The target is allophycocyanin subunit beta-18 from Aglaothamnion neglectum.

Target sequence: MQDTITNILNKYDLTGKYLDNNALTQITTYLNTALQRLEVVEIIQSQSSKIIKEAAARMYSEQPELLRPGGNSYTTRKYAMCLRDIEYYLRYATYAIIAGNNDILNERVLDGLKDTYNSLNVPIAPTVRSIQIMEEIIHNEISKQDLKIIKKSIISEPFDHMIQNLSEQDI

Starting binder sequence: SRAETIARIAELLRMVDRYMDWLRELAEDDGLPKPHLAVRYRLGARIRRRLQADYDGLRREEAAARARR

Backbone model:
């Protein structure tokens, strides 16, 4: 499925006409939004280690049984795997922000994730919670910036998509 | 007017160049996959080509109009 900008370019390439005022306005809106997406990603990238560590700490504070004998994060190896997974979700969220759509999340994160967790008897709820916490931290960090108003949907879209997908009953 | 459109396209060329440069910087910093940046970069390049073609065409028409006066 093609986006609005691709459709505009196809139309004008086909006709050979100059871009009219409406087409130029749509390109302007697209580029302004695209630059805002990169600004958000740069902030996330600059603070990614802090975001990951804080999300893990808050999730484990809420669910300390995960770190006790029998818990899914009990052992240095399992704890490290959890942090790596949280980083993976954050990384792919930034890719979706840059893209302006969730296709890469569907293809590279969500399609394989449910099957992997099911086969290993790993609960999904701690994962959903860590993604929720990361979204909260990122919104808070962006609100602290003395910058132009950034549309909050730029931040929320990939996180909400992952949360909704992983929380569906038919998992 | 044609002159206003030329100026508007010049501004858009600056915006798309900034966008493409920023994508390149992000690709050079570790932590983002190149395929997703490449898709956005290729769309940026296509926008730029259309804008540049219109800019050049409108500039030629403006010069021709001035020569007739």
């Amino acid at each position: 499925m093609q986006d609005t900008i691709t459709n505009i370019l196809n139309k004008y390439d086909l006709t050979g006409k100059y871009l009219d005022n409406n087409a130029l306005t749509q390109i302007t809106t697209y580029l302004n939004t695209a630059l805002q997406r990169l600004e958000v990603v740069e902030i996330i990238q600059s603070q990614s280690s802090k975001i990951i560590k804080e999300a893990a700490a808050r999730m484990y504070s809420e669910q300390p049984e995960l770190l006790r004998p029998g818990g899914n994060s009990y052992t240095t190896r399992k704890y490290a795997m959890c942090l790596r997974d949280i980083e993976y979700y954050l990384r792919y969220a930034t890719y979706a922000i840059i893209a302006g759509n969730n296709d890469i999340l569907n293809e590279r994160v969500l399609d394989g994730l449910k099957d992997t967790y099911n086969s290993l008897n790993v609960p999904i709820a701690p994962t959903v919670r860590s993604i929720q916490i990361m979204e909260e931290i990122i919104h808070n960090e962006i609100s602290k910036q003395d910058l132009k108003i950034i549309k909050k949907s730029i931040i929320s879209e990939p996180f909400d998509h992952m949360i909704q997908n992983l929380s569906e009953q038919d998992i | 007017s044609r002159a206003e459109t030329i100026a508007r396209i010049a501004e858009l060329l600056r915006m798309v160049d900034r966008y493409m440069d920023w994508l390149r910087e992000l690709a050079e910093d570790d932590g983002l996959p190149k395929p997703h940046l490449a898709v956005r970069y290729r769309l940026g390049a296509r926008i730029r080509r259309r804008l540049q073609a219109d800019y050049d065409g409108l500039r030629r028409e403006e010069a021709a109009a001035r020569a007739r006066r």

All structures and outcomes here are computed predictions, and none has been tested by experiment.

## Candidate 1

The mutations T5->Q/Y19->L/P33->I/L58->I give a predicted loss, so the starting binder remains the working design. In the binder's first helix, L19 reaches the same target residues as tyrosine did, A34, L35 and L38, while I33 in the second helix adds contact with target Y95. The smaller leucine may fill its hydrophobic patch less well, but the contacts identify no clear cause.

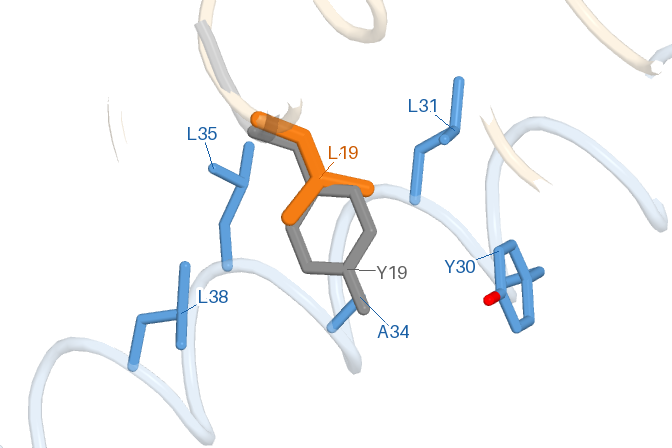
Y19->L beside target A34, L35 and L38, with the old side chain gray, the new one orange and target residues blue. In every panel, a dashed line is a polar contact in that particular model; the text follows the consensus of the predictions, so the two can differ.

## Candidate 2

With D17->N/H36->E, computed binding goes up, and both mutations enter the working design. Position 17, in the first helix, has no lasting target contact before or after. Position 36, in the second, shifts from target I104 to A99, and binder L26, L32 and P33 gain contacts. This end of the binder may sit more snugly, although neither mutation is tested alone.

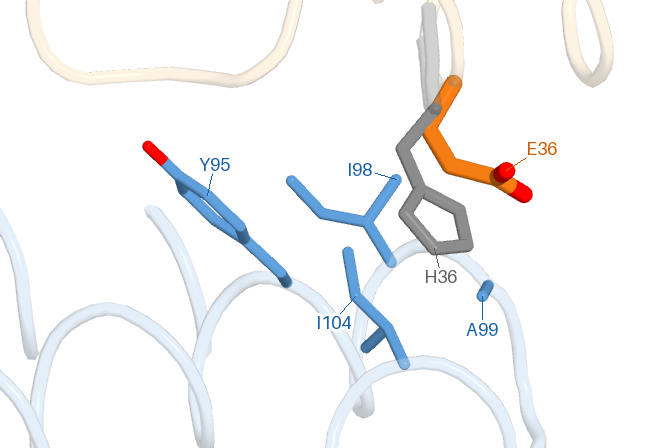
H36->E with target Y95, I98, A99 and I104.

## Candidate 3

L23->Y/G31->H/P33->M/L58->V weakens the modelled interaction and is discarded. Binder M33 touches target Y95 but misses I98, which proline also reached. Y23 and V58 keep their predecessors' partners, yet the unchanged binder Y19 leaves target L35 and L38 for Y30. One reading is that a bulky tyrosine at 23, a helical turn away, displaces it.

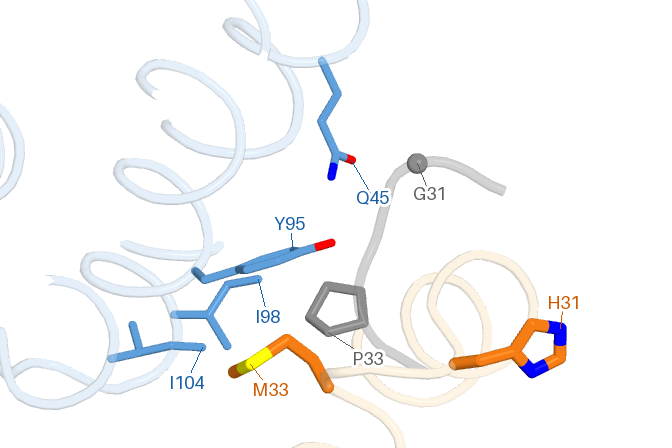
P33->M and G31->H with target Q45, Y95, I98 and I104.

## Candidate 4

For W22->L/R46->D, computed binding probably goes down, and the working design stands. In the first helix, W22 covers target L35, L38, E39 and E42 and hydrogen-bonds to E42; leucine retains only L38 and E39. In the second, R46 forms a hydrogen bond to target N10 and a salt bridge to D13, both lost with the short, acidic aspartate. Either change could carry a cost.

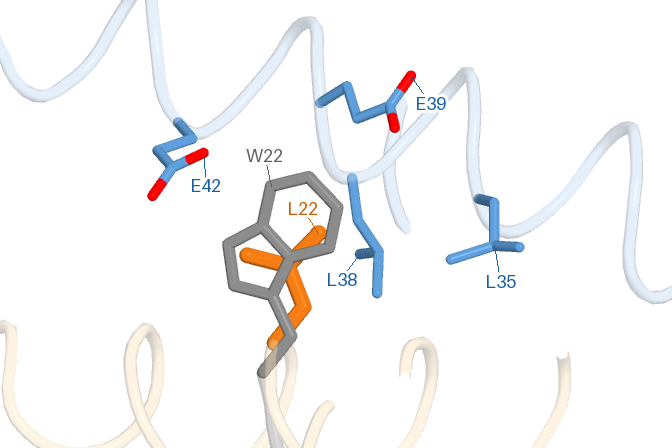
W22->L beside target L35, L38, E39 and E42.

## Candidate 5

P33->A/L43->F leaves computed binding about level and is not kept. In the second helix, the larger F43 adds target I5 to leucine's contact with Y30. Binder A33 gives up target I98 but makes a backbone hydrogen bond to Y95. These small trades may cancel.

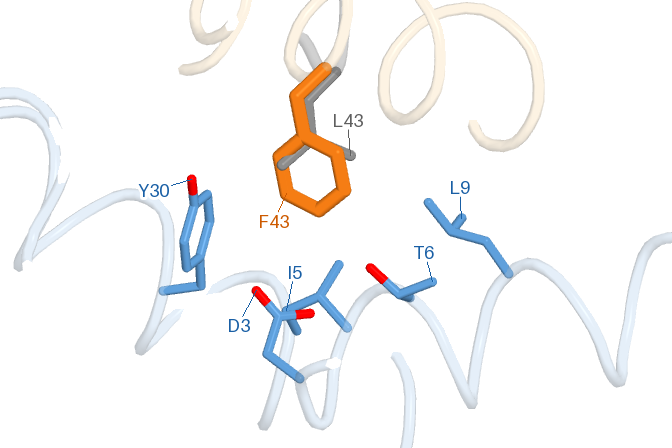
L43->F among target I5, T6, L9 and Y30.

## Candidate 6

N17->D/P33->A/R40->E/L43->F brings no clear predicted gain or loss, so the working design is unchanged. Where R40 in the second helix only grazed the target, glutamate hydrogen-bonds to its Q2 and Y30 and lies against I98 and A99. However, binder A33 has no stable partner, and the first helix loses contacts with target L35 and L38, perhaps offsetting the new bonds.

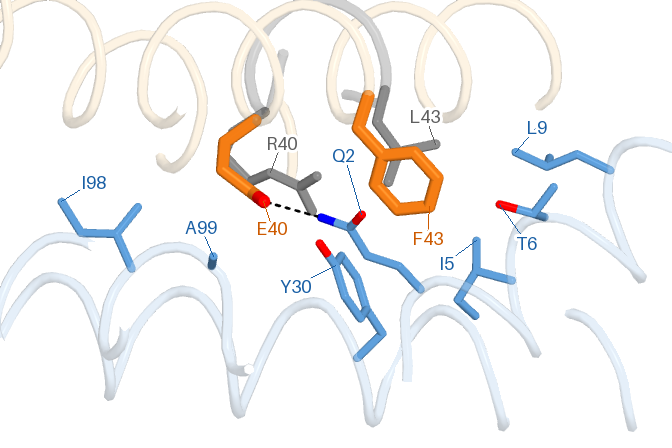
L43->F and R40->E with target Q2, I5, Y30, I98 and A99.

## Candidate 7

L32->Q/R40->Q/L43->F/R50->K yields a slight predicted gain and becomes the working design. All of these lie in the second helix. Q40 settles against target I98 and A99, and F43 spans target Q2, I5 and Y30. K50 exchanges arginine's salt bridge to target D13 for a hydrogen bond to the K17 backbone, while Q32 loses leucine's contacts with target V41 and Q45. Closer packing may outweigh the losses, but no single mutation can be credited.

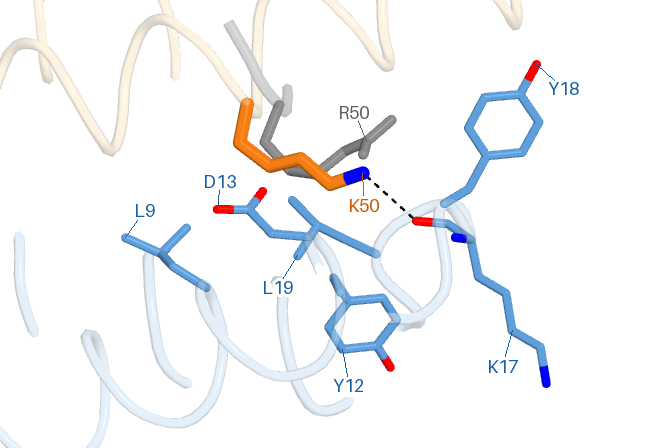
R50->K near target L9, D13, K17 and L19.

## Candidate 8

After W22->E/E36->F/R46->D/K50->E, the modelled interaction is about as strong as before, and nothing is adopted. Binder E22 and E50 sit near like charges, target E42 and D13 respectively, and D46 loses arginine's polar bonds. F36 trades glutamate's bonds to target Y92 and R108 for hydrophobic contact across Y95, I98, A99 and I104, which might compensate for the unfavorable charges.

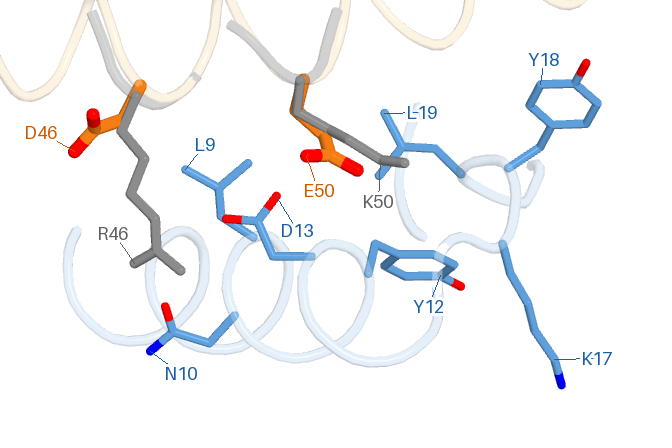
K50->E and R46->D near target L9, N10, Y12, D13 and L19.

## Candidate 9

W22->R/L23->M/L51->W/D54->W causes a large predicted loss and is rejected. The binder can no longer be placed reliably, so only the old contacts offer clues. W22 and L23 both met target L38, while in the second helix L51 skimmed target L19 and L24, and D54 hydrogen-bonded to the target's L19 backbone. Tryptophans at 51 and 54 may be too bulky to fit beside that loop.

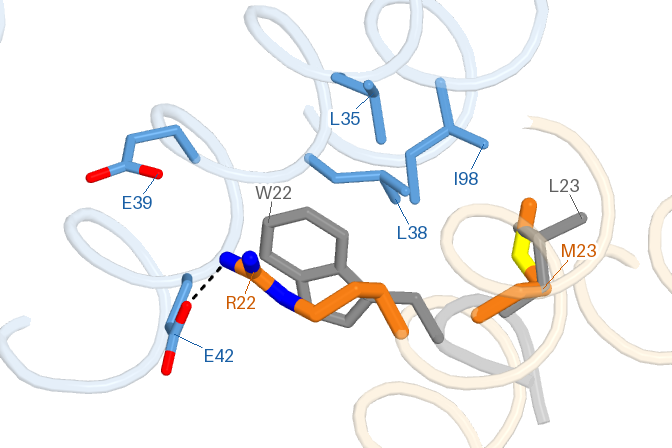
W22->R and L23->M with target L35, L38, E39 and E42.

## Candidate 10

With W22->L/E36->V/F43->L/R46->D, computed binding goes down slightly, and the working design is retained. Every side chain shrinks. L22 keeps only target L38, V36 touches target I98 but lacks glutamate's polar bonds, L43 loses target I5, and D46 scarcely reaches target L9. The modest decline may reflect thinner contact across the interface.

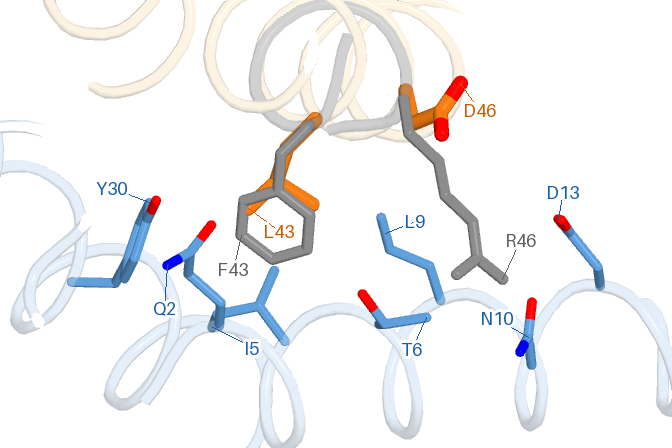
F43->L and R46->D with target I5, L9, N10, D13 and Y30.

## Candidate 11

G31->P/L37->A makes little difference to computed binding and is set aside. Position 31 stays clear of the target and begins the second helix, where proline is usually easy to accommodate. A37 surrenders most of leucine's contact with target Y95 and I98, suggesting that this packing is dispensable.

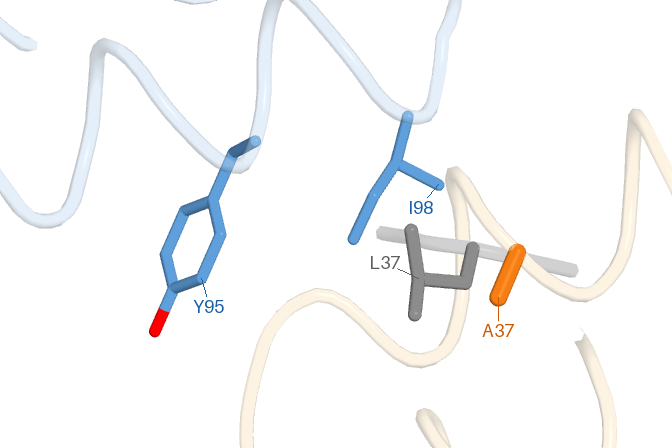
L37->A beside target Y95 and I98.

## Candidate 12

W22->L/R46->D, now made in the updated working design, leaves the modelled interaction essentially unchanged and is not carried forward. The bonds to target E42, N10 and D13 disappear as in candidate 4, but this time binder Y19 picks up target L35 and binder L26 engages target Q45. The value of W22 and R46 may depend on how their surroundings adjust.

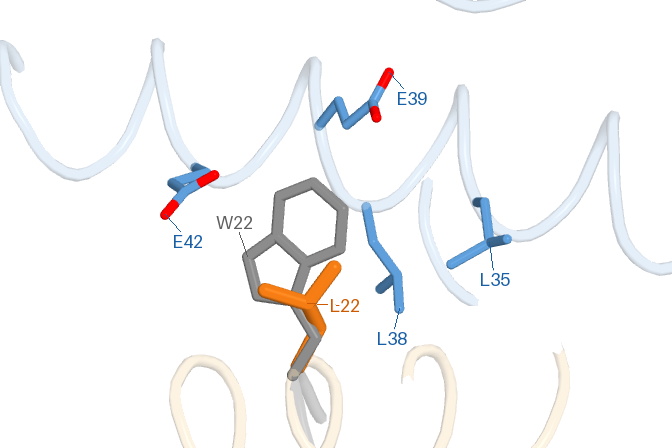
W22->L with target L35, L38, E39 and E42.

## Candidate 13

L26->Q/Q40->F/R46->H/I47->E makes the modelled interaction much weaker and is dropped. Binder I47, in the second helix, rested against target I5 and Y30; glutamate loses Y30 and puts a charge against nonpolar I5 and L9. That mismatch is a plausible cause, especially as the salt bridge lost with H46 has proved expendable. Still, Q26 moves from target V41 to Q45 and F40 loses target I98, so either may contribute.

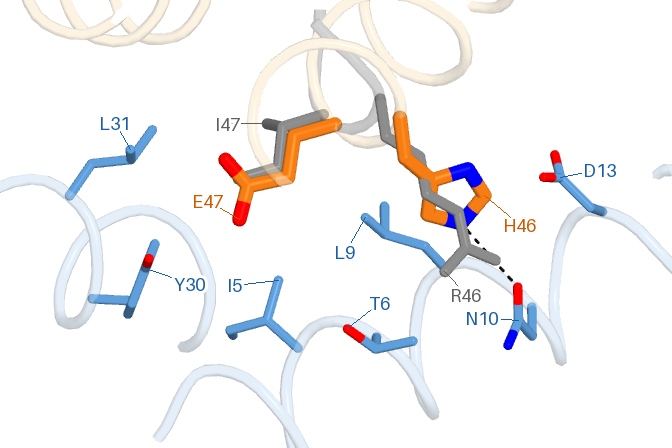
R46->H and I47->E among target I5, L9, N10, D13 and Y30.

## Candidate 14

Under D30->N/Q40->E, computed binding holds steady, and the working design stays. Position 30, in the loop between the binder's helices, makes no persistent contact in either form. E40 keeps target I98 and A99 and adds a hydrogen bond to Q2, suggesting that similarly sized glutamate and glutamine both suit this site.

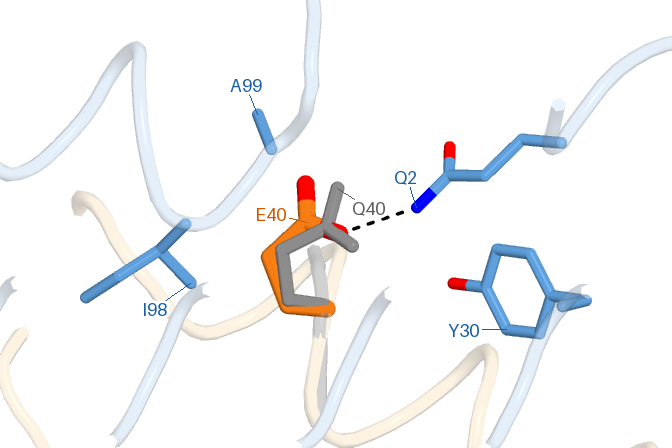
Q40->E near target Q2, Y30, I98 and A99.

## Candidate 15

R8->E/G31->P/P33->A/L37->A produces a predicted gain, and the whole set joins the working design. In the first helix, E8 stays against target L24 but loses arginine's hydrogen bond to T25. As A37 withdraws from target Y95, binder A33 and D30 take up contact with that ring, D30 also forming a hydrogen bond. Since G31->P/L37->A was neutral alone, the gain appears to need R8->E, P33->A or both, possibly by reseating the turn against target Y95.

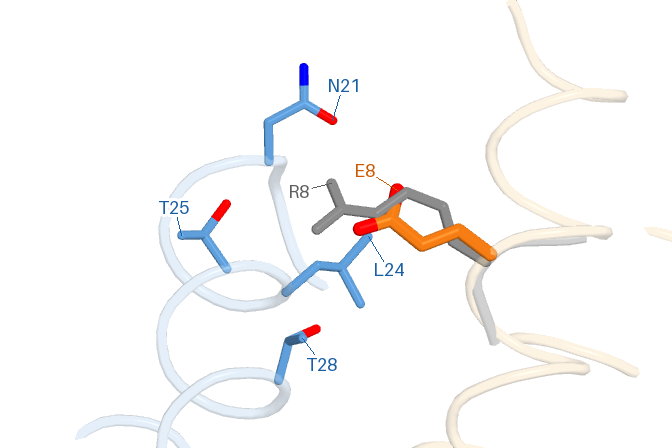
R8->E beside target N21, L24, T25 and T28.

## Candidate 16

With Y19->F/F43->N/D54->M/L58->W, computed binding falls sharply, and the candidate is discarded. Its position on the target is too uncertain to assign new contacts. Chemically, F19 lacks the hydroxyl likely used to bond with target R37, N43 removes the ring that met target I5 and Y30, and M54 is poorly suited to bonding with the target's L19 backbone. W58 could also crowd target Y18.

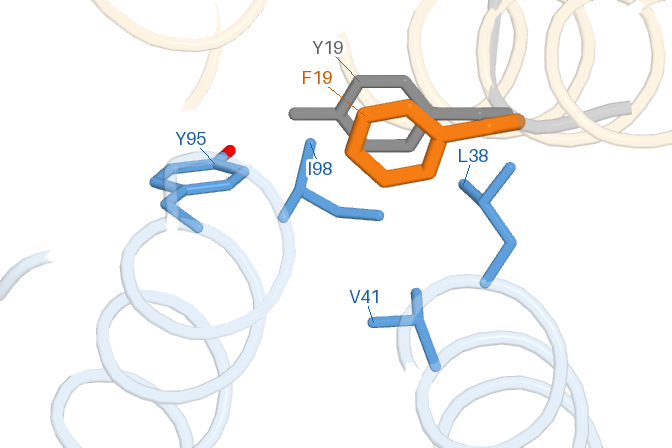
Y19->F with target L38, V41, Y95 and I98, the previous binder superimposed on the candidate's pose.

## Candidate 17

L12->S/I47->W/K50->Q/G57->Y gives a large predicted loss and is not adopted. No dependable binding arrangement emerges. Previously, L12 in the first helix met target I27 and T28, I47 met target I5 and Y30, K50 bonded to the target's K17 backbone, and the G57 backbone bonded to target Y18. Serine removes hydrophobic surface, while the large rings at 47 and 57 may prevent a close approach.

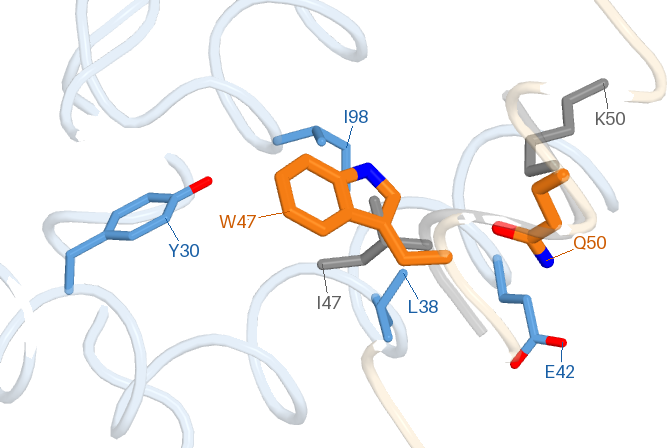
K50->Q and I47->W with target Y30, L38, E42 and I98, the previous binder overlaid on the candidate's pose.

## Candidate 18

E8->H/Q32->G/E36->V/R46->D has no appreciable effect on the modelled interaction, so the working design stands. H8 adds a hydrogen bond to target T28, and V36 lies against target Y95, I98 and A99. Meanwhile, G32 loses glutamine's bond to target R91, and D46 again loses target N10 and D13. The exchanges may balance, or these positions may simply be tolerant.

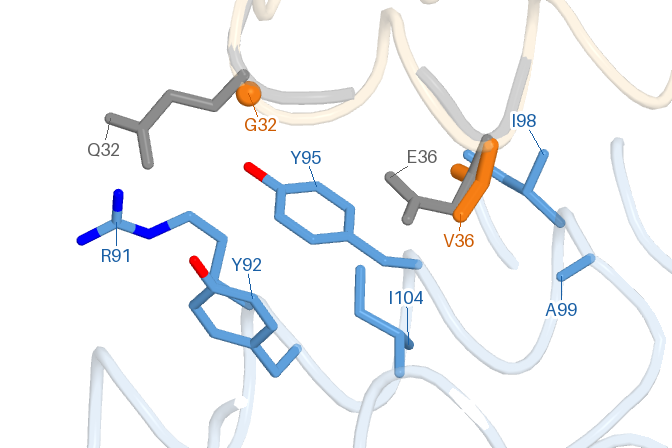
E36->V and Q32->G near target R91, Y95, I98 and A99.

## The final design

Candidate 15 is the best overall, a large predicted gain over the start. It carries R8->E/D17->N/G31->P/L32->Q/P33->A/H36->E/L37->A/R40->Q/L43->F/R50->K, and its interface is modelled with confidence.

Final sequence: SRAETIAEIAELLRMVNRYMDWLRELAEDDPQAKPEAAVQYRFGARIRRKLQADYDGLRREEAAARARR

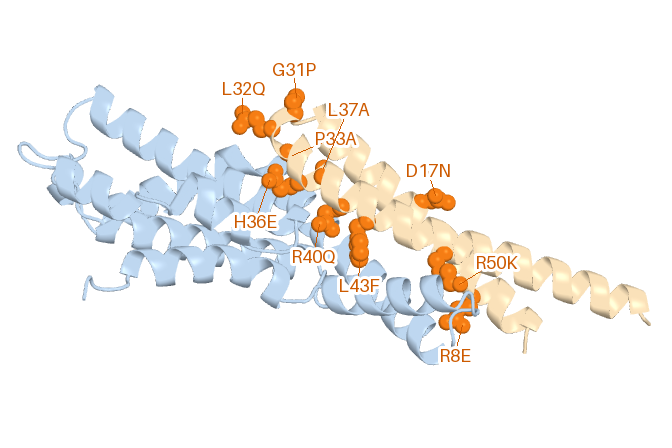
The whole final complex, with the target pale blue, the binder pale orange and side chains that differ from the start as orange spheres.

The predictions favor a hydrophobic face on each binder helix. On the first, L12, M15, V16, Y19 and L23 cover the target from I27 to L38. On the second, F43 and I47 meet target I5 and Y30. Farther along, the favored arrangement has D54 hydrogen-bonding to the target's L19 backbone and a small G57 beside target Y18. These preferences are inferred from contacts and grouped mutations.

Around the turn, the predictions favor P31 with small alanines at 33 and 37, together with glutamine or glutamate at 40 against target I98 and A99. Binder positions 8, 22, 36 and 46 accept varied side chains in some combinations, despite their visible contacts. The changes to avoid are those suspected in the largest predicted losses: charge or great bulk at 47, small polar residues at 12 or 43, and large side chains at 51, 54, 57 or 58 beside the target's Y18 and L19 loop.